# Designing a nanobody against a bacterial acylphosphatase

The target, acylphosphatase: MITRFRLHIQGKVQGVFYRKSAQIHALSLNLKGWVRNLPDGSVEAEIEGDPEACQAMIQWCRQGPPMAQIRDVAVEEIPVCGDTQFIVRK

The starting binder, a 124-residue nanobody: QVKLEESGGGLVQAGGSLRLSCAASERTATIRAMAWFRQAPGAEREFVAVIIWSDGSTYYADSVKGRFTISRDNAKVTVYLQMNNLKREDTAVYFCAVFVLRRGGGLYNSEEYWGQGTQVTVSS

A model of the two together, with the target as the first chain:
Amino acid sequence: MITRFRLHIQGKVQGVFYRKSAQIHALSLNLKGWVRNLPDGSVEAEIEGDPEACQAMIQWCRQGPPMAQIRDVAVEEIPVCGDTQFIVRK
Amino acid sequence: QVKLEESGGGLVQAGGSLRLSCAASERTATIRAMAWFRQAPGAEREFVAVIIWSDGSTYYADSVKGRFTISRDNAKVTVYLQMNNLKREDTAVYFCAVFVLRRGGGLYNSEEYWGQGTQVTVSS
């Protein structure tokens, strides 16, 4: 069973290696999708994979790497897309 | 808690080699990946290399491909970074990180722990 979620992460989340840490967590959980910085200083991601792995990833996104300060993580379930990698997008 | 012990840093001439090691001393969580990052003076911390524990897959920053090799010893929960053909721009504090999956309260928690860092200085 495969699920997909869109995440919008707000806070002090750019310049703290959030995207690279997210990529490593996703790879370690066998999740697919992507993560990117938005112009307003937030981070956006889509994650796809096993429901338990997605849950673990969402929980990590609420904590972030040590230097991040998370104010909010909005989560929306969306249709599966069939990504084969997890990449850092422009 | 997971404790990380880094070693192997030091002063080396350009073109030389160093091998870093990092041991995780606590094994109560499931190890998912171990990685190296570095931070030069006045710069942001940057990714160097990662090894995925389940299948041994490795990934490298472009700046170190072909010169650095990440490897592991599963039994010791230890990651290594073999650094060859070192350049002055490789001078930095190198940090080990471990990525773990921990079960608590019926949920999985994906966590990361960081070492204190080991200095690598490349001279002419």
């Amino acid at each position: 069973m495969i699920t997909r979620f869109r995440l919008h992460i707000q806070g002090k989340v750019q310049g703290v290696f959030y995207r690279k840490s997210a990529q490593i967590h996703a790879l370690s959980l066998n999740l697919k999708g992507w993560v990117r910085n938005l112009p307003d200083g937030s981070v956006e991601a889509e994650i796809e994979g096993d429901p338990e792995a997605c849950q673990a990833m969402i929980q990590w996104c609420r904590q972030g790497p040590p230097m991040a300060q998370i104010r909010d993580v909005a989560v929306e379930e969306i249709p599966v897309c069939g990504d084969t990698q997890f990449i850092v997008r422009k | 808690q997971v404790k990380l012990e880094e070693s192997g840093g030091g002063l080396v001439q350009a073109g030389g080699s160093l091998r870093l090691s990092c041991a995780a001393s606590e094994r109560t969580a499931t190890i998912r990946a171990m990685a190296w990052f570095r931070q030069a003076p006045g710069a942001e911390r940057e990714f160097v290399a990662v090894i995925i524990w389940s299948d041994g897959s490795t990934y490298y920053a472009d700046s170190v491909k072909g010169r650095f090799t990440i490897s592991r010893d599963n039994a010791k929960v230890t990651v290594y970074l073999q650094m060859n053909n070192l350049k002055r721009e490789d001078t930095a504090v190198y940090f080990c990180a471990v990525f773990v999956l921990r079960r608590g309260g019926g949920l999985y928690n994906s966590e990361e722990y960081w070492g204190q860092g080991t200095q690598v200085t490349v001279s002419s």

The target's site is largely helical, spanning K20 to L29 and E52 to W60, with loop residues F17, P65 and P66 alongside. The binder's framework meets target F17, K20 and I24, its CDR1 and CDR2 loops reach S28 and L27, and CDR3 covers H25 and its surroundings. Numbering is sequential along each chain and follows no antibody scheme.

Every structure and binding outcome here is computed, not measured. Each round mutates the reference, meaning the best binder so far.

Round 1. The mutations are R32→D, A35→D, L107→E and S110→F. In the reference, R32 hydrogen-bonds to the backbone of target S28, A35 grazes target I24, L107 touches target Q55, and S110 hydrogen-bonds to target H25 beside A56. This binder is a far weaker predicted hit than the reference, with no reliable placement on the target. Added charge or bulk could be responsible.

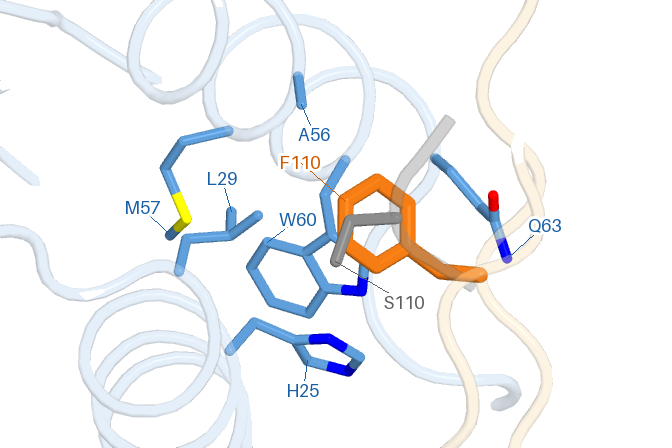
S110→F near target H25, L29 and W60, with the old side chain gray, the new one orange and target residues blue. Here and below, any dashes link polar atoms that lie close in one sampled model; the description keeps to bonds found in a majority of the models.

Round 2. R32→F, L107→S and S110→Y revisit those positions, joined by L101→F, whose leucine rests against target L29. Here the mutations sharply lower predicted binding, and the complex cannot be modelled with confidence. Both rounds remove the hydrogen-bonding side chain of binder R32 and put a ring at 110, but neither isolates a cause.

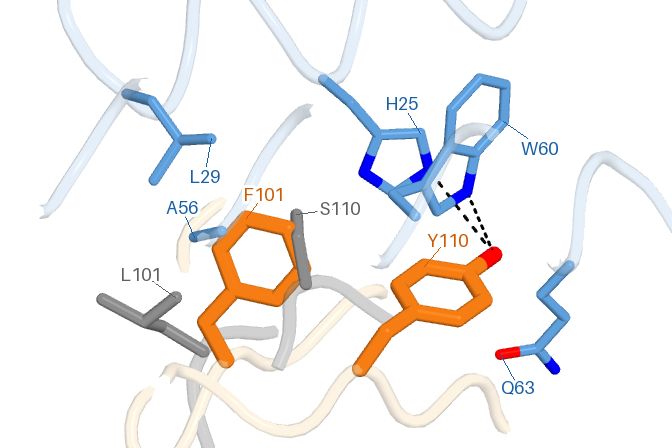
S110→Y and L101→F near target H25, L29 and W60.

Round 3. A35→H enlarges the alanine near target I24, and Y59→M replaces a tyrosine lying against target L27. Built from the reference, this variant is predicted to be much the weaker binder, and its position on the target is uncertain. Binder position 35 may have little spare room, though the methionine could also be responsible.

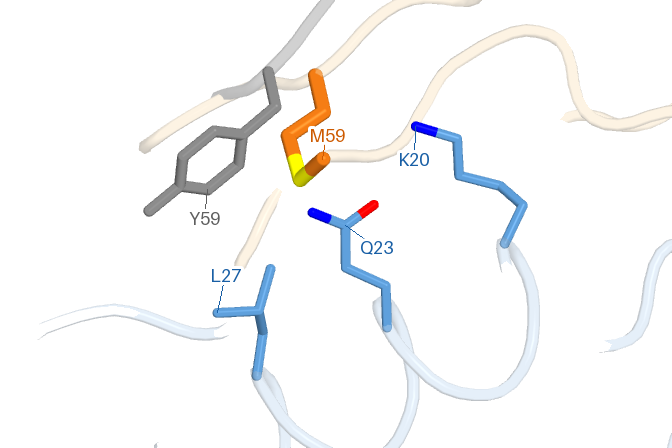
Y59→M near target K20, Q23 and L27.

Round 4. I31→V alters a residue without lasting target contact. Y108→L replaces a tyrosine that touches target E52 and hydrogen-bonds through its backbone to target Q55. Evaluated together, they help predicted binding and become part of the reference. L108 contacts target E52 and A56, binder R103 gains a salt bridge to E52, and binder S110 shifts from A56 to L29. Binder Y59 and L107 lose their contacts. Leucine may seat CDR3 better, although V31 could contribute indirectly.

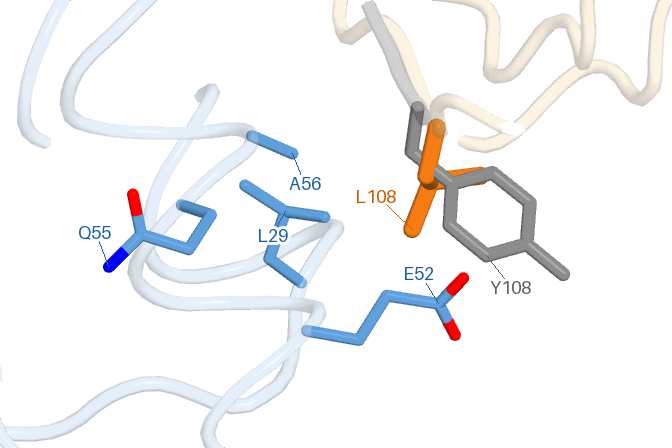
Y108→L near target L29, E52, Q55 and A56.

Round 5. L101→R, R103→G, L108→Y and E111→Q all lie in CDR3. The old residues respectively touch target L29, pair with E52, contact E52 and A56, and brush H25. These mutations may render the binder far less potent at binding than the reference, the prediction suggests. R101 and G103 hold no contact, Y108 meets target Q55, and binder R32 and S110 lose their hydrogen bonds. The loss of both polar and nonpolar anchors is a likely explanation.

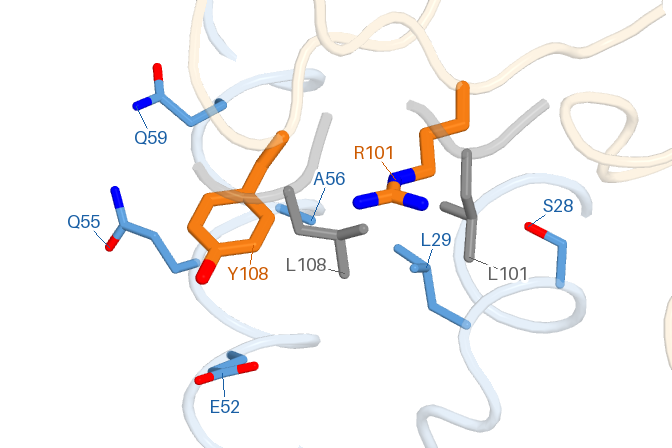
L108→Y and L101→R near target L29, E52 and Q55.

Round 6. L108→A trims the leucine against target E52 and A56, while E111→D shortens a residue at the edge of target H25. The predicted outcome is a loss of binding. A108 still reaches E52 but not A56, and D111 remains peripheral. Alanine may underfill the space, though its effect is not isolated.

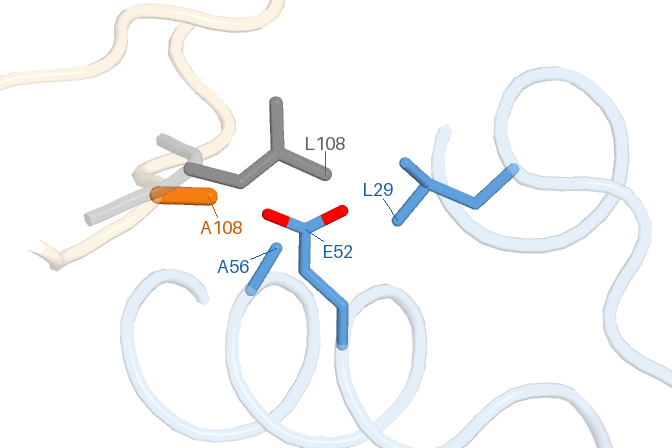
L108→A near target L29, E52 and A56.

Round 7. F99→D replaces the ring covering target I24 and H25, and L108→V shortens the leucine at target E52 and A56. This binder is a much weaker predicted hit than the reference. It docks differently, with D99 at target F17 and V108 out of steady contact. A carboxylate probably suits the nonpolar I24 surface poorly, and valine may add to the loss.

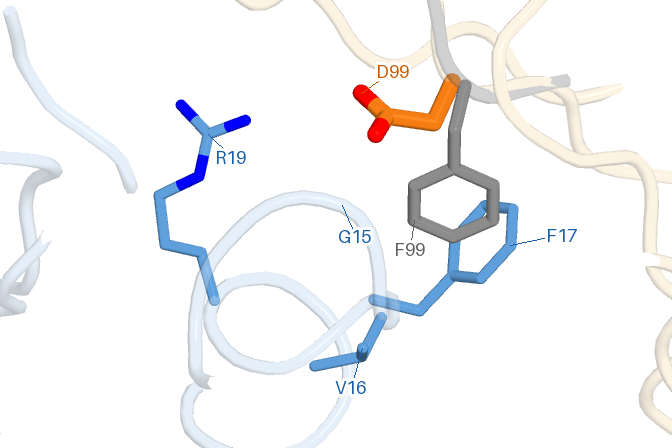
F99→D near target G15, V16, F17 and R19, with the reference laid onto the variant's pose.

Round 8. A33→S adds a hydroxyl to a residue skimming target I24, and L101→I reshapes the side chain against target L29. Here the pair greatly lowers predicted binding. Yet S33 gains a hydrogen bond to target S28, I101 still touches L29, and only binder S110's contact with L29 is lost. The contacts do not explain so large a drop.

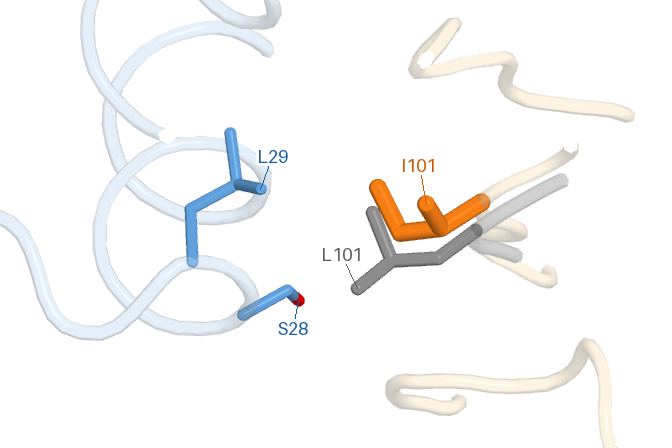
L101→I near target S28 and L29.

Round 9. S110→L replaces the serine that hydrogen-bonds to target H25 and touches L29. Made from the reference, this variant is the weaker binder in the prediction. L110 reaches target H25, L29, A56, M57 and W60, but the serine's hydrogen bond is gone. Binder E112 also loses its bond to H25, gaining one to target S21, and binder L101 leaves L29. The wider contact apparently fails to compensate for disturbing these neighbors.

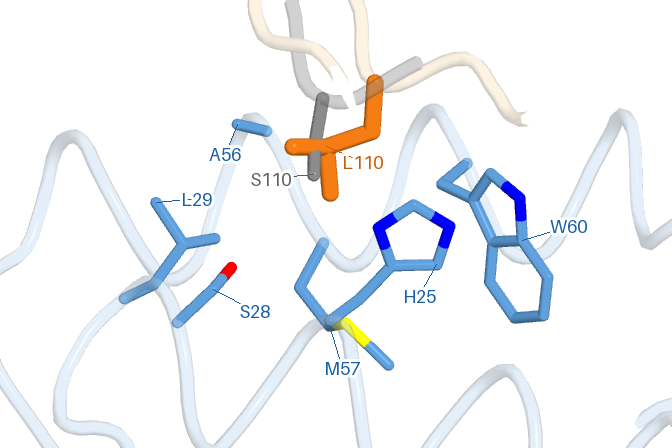
S110→L near target H25, L29, A56, M57 and W60.

Round 10. L101→R, alone this time, replaces the leucine against target L29. On evaluation, it badly hurts predicted binding. R101 finds no stable partner, and the binder's R103 salt bridge, S110 hydrogen bond and L108 contact with target A56 all disappear. Leucine's nonpolar fit probably helps hold much of CDR3 in place. This mutation could by itself account for round 5.

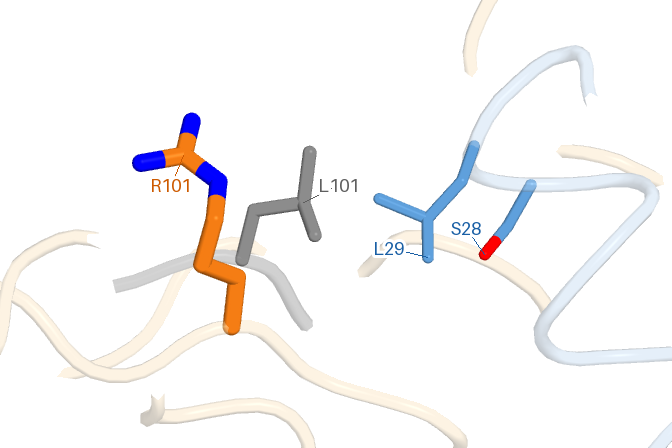
L101→R near target S28 and L29.

Round 11. I52→L changes the branching of the CDR2 residue against target L27. By the computation, it may render the binder more potent at binding than the reference, and it is carried forward. L52 touches the same target residue, so the contacts offer no explanation, though a better fit of shapes is possible.

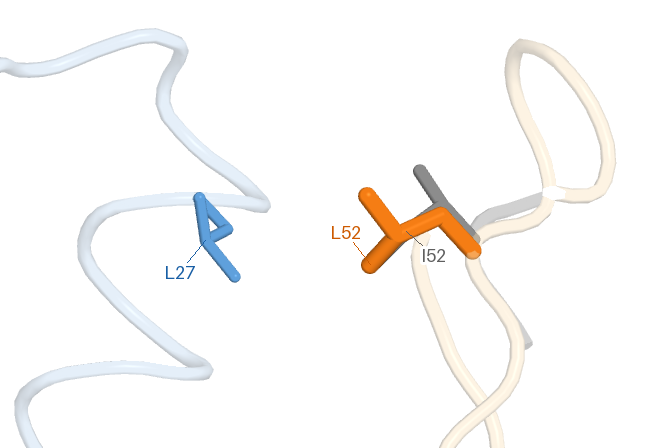
I52→L beside target L27.

Round 12. The mutations are T28→G, V50→F, W53→F and G56→D. Among the old residues, only V50 steadily touches the target, at I24. The predicted outcome is a gain in binding, and all four enter the reference. F50 spans target I24 and L27, while binder F37 leaves I24 and binder E44 leaves target G15. The other new residues make no lasting contact. A ring covering this nonpolar patch is the likeliest benefit, but it is never tested alone.

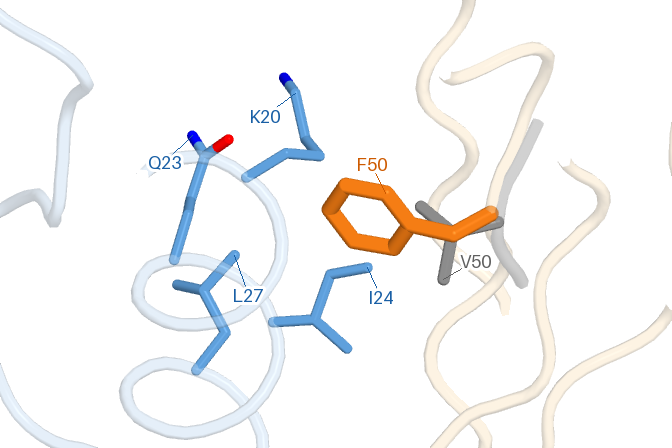
V50→F near target K20, Q23, I24 and L27.

Round 13. F99→T puts a small polar residue in place of the ring over target I24 and H25. This binder is a far weaker predicted hit than the reference. T99 keeps H25 but loses I24, and binder E112 slips off target P65. With no other mutation present, the result suggests that the ring's broad nonpolar coverage matters.

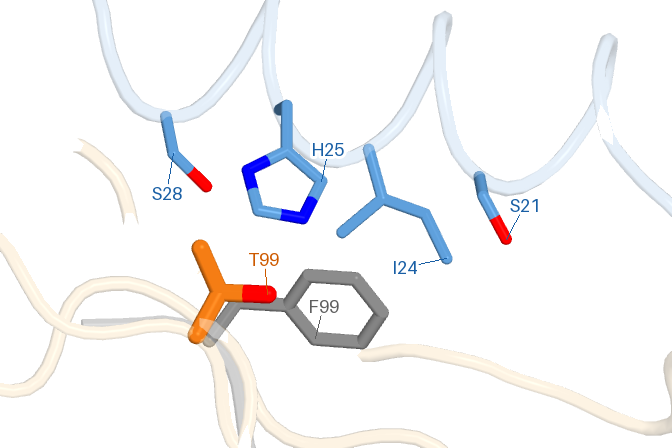
F99→T near target S21, I24, H25 and S28.

Round 14. L52→I restores isoleucine against target L27, and G104→R changes a glycine with no regular target contact. Here predicted binding holds about steady, and the reference stays. I52 retains L27, R104 finds no partner, and binder F50 extends to target K20 and Q23. Leucine's earlier advantage may depend on its surroundings, or R104 may offset its removal.

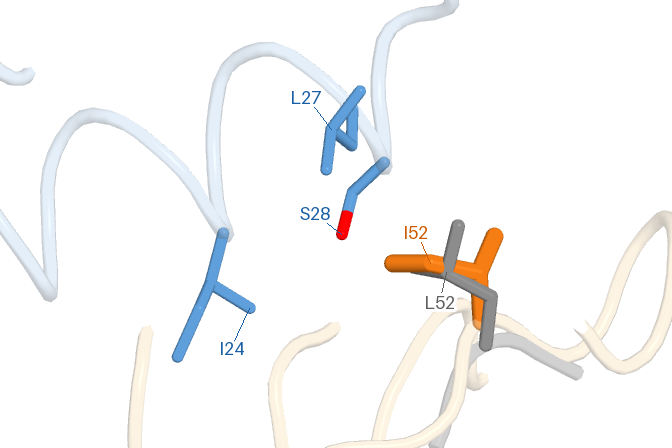
L52→I near target I24, L27 and S28.

Round 15. F99→I removes the ring at target I24 and H25, and S110→D replaces the serine that bonds to H25 and touches target L29. Derived from the reference, the variant is predicted to be by far the weaker binder, with no trustworthy docking. Both positions have proved sensitive individually, so either mutation could be responsible.

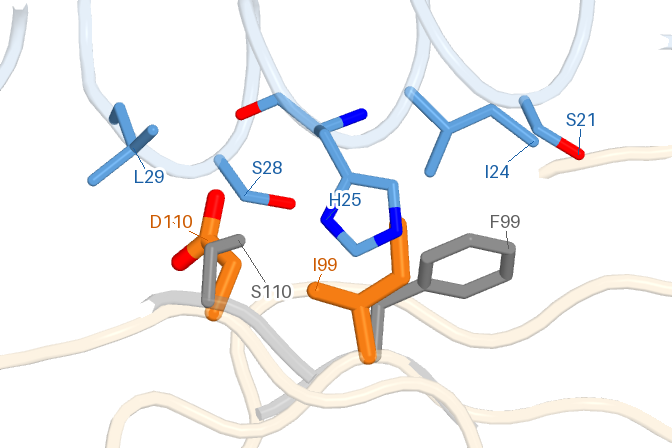
F99→I and S110→D near target I24, H25 and L29, with the variant laid onto the reference's pose.

Round 16. A35→I, F50→W and L52→F enlarge residues facing target I24 and L27, while L108→D adds charge where leucine meets target E52 and A56. Assessed together, they severely hurt predicted binding and leave no dependable model of the complex. Crowding, or repulsion between binder D108 and target E52, could explain it.

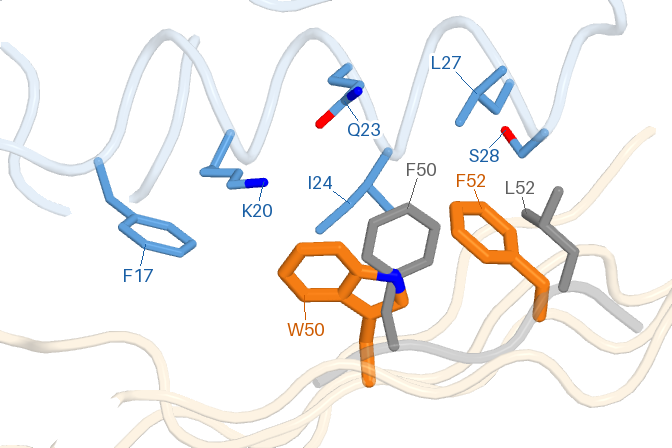
F50→W and L52→F near target K20, I24 and L27.

Round 17. E112→D shortens the glutamate that hydrogen-bonds to target H25 and W60 and touches P65. It may leave the binder about as potent at binding as the reference in the prediction, and it is not adopted. D112 keeps both hydrogen bonds while resting against H25 instead of P65. The carboxylate seems to matter more than its reach.

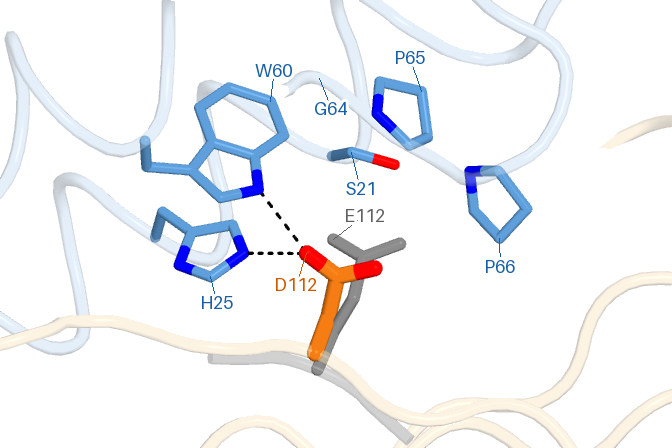
E112→D near target H25, W60 and P65.

The best design comes from round 12 and carries T28→G, I31→V, V50→F, I52→L, W53→F, G56→D and Y108→L. Its interface is confidently modelled, and it is predicted to bind far better than the start.

Its sequence: QVKLEESGGGLVQAGGSLRLSCAASERGATVRAMAWFRQAPGAEREFVAFILFSDDSTYYADSVKGRFTISRDNAKVTVYLQMNNLKREDTAVYFCAVFVLRRGGGLLNSEEYWGQGTQVTVSS

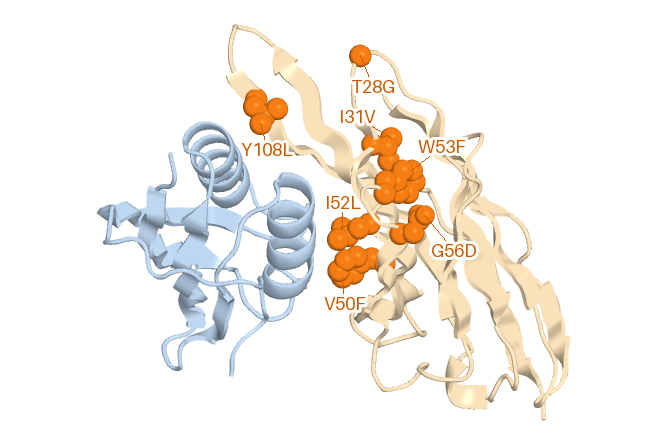
The final complex, with the target pale blue, the binder pale orange and side chains that differ from the start as orange spheres.

For this target, the predictions favor nonpolar cover along the first helix of the site: binder F99 over target I24 and H25, F50 across I24 and L27, leucine or isoleucine at 52 against L27, and L101 against L29. Binder L108 suits the surface at target E52 and A56. The favored polar contacts are a small serine at binder 110 bonding to target H25, an acidic residue at 112 bonding to H25 and W60, and R103 pairing with E52. The best design also retains binder R32 at target S28, and framework F37, R45, F47 and W114 around target F17, K20 and P66, though none is tested alone.

The predictions argue most directly against threonine at binder 99, arginine at 101 and leucine at 110. With less certainty, because other mutations accompany them, they also disfavor other replacements at those positions, enlarging A35, and shrinking or charging L108.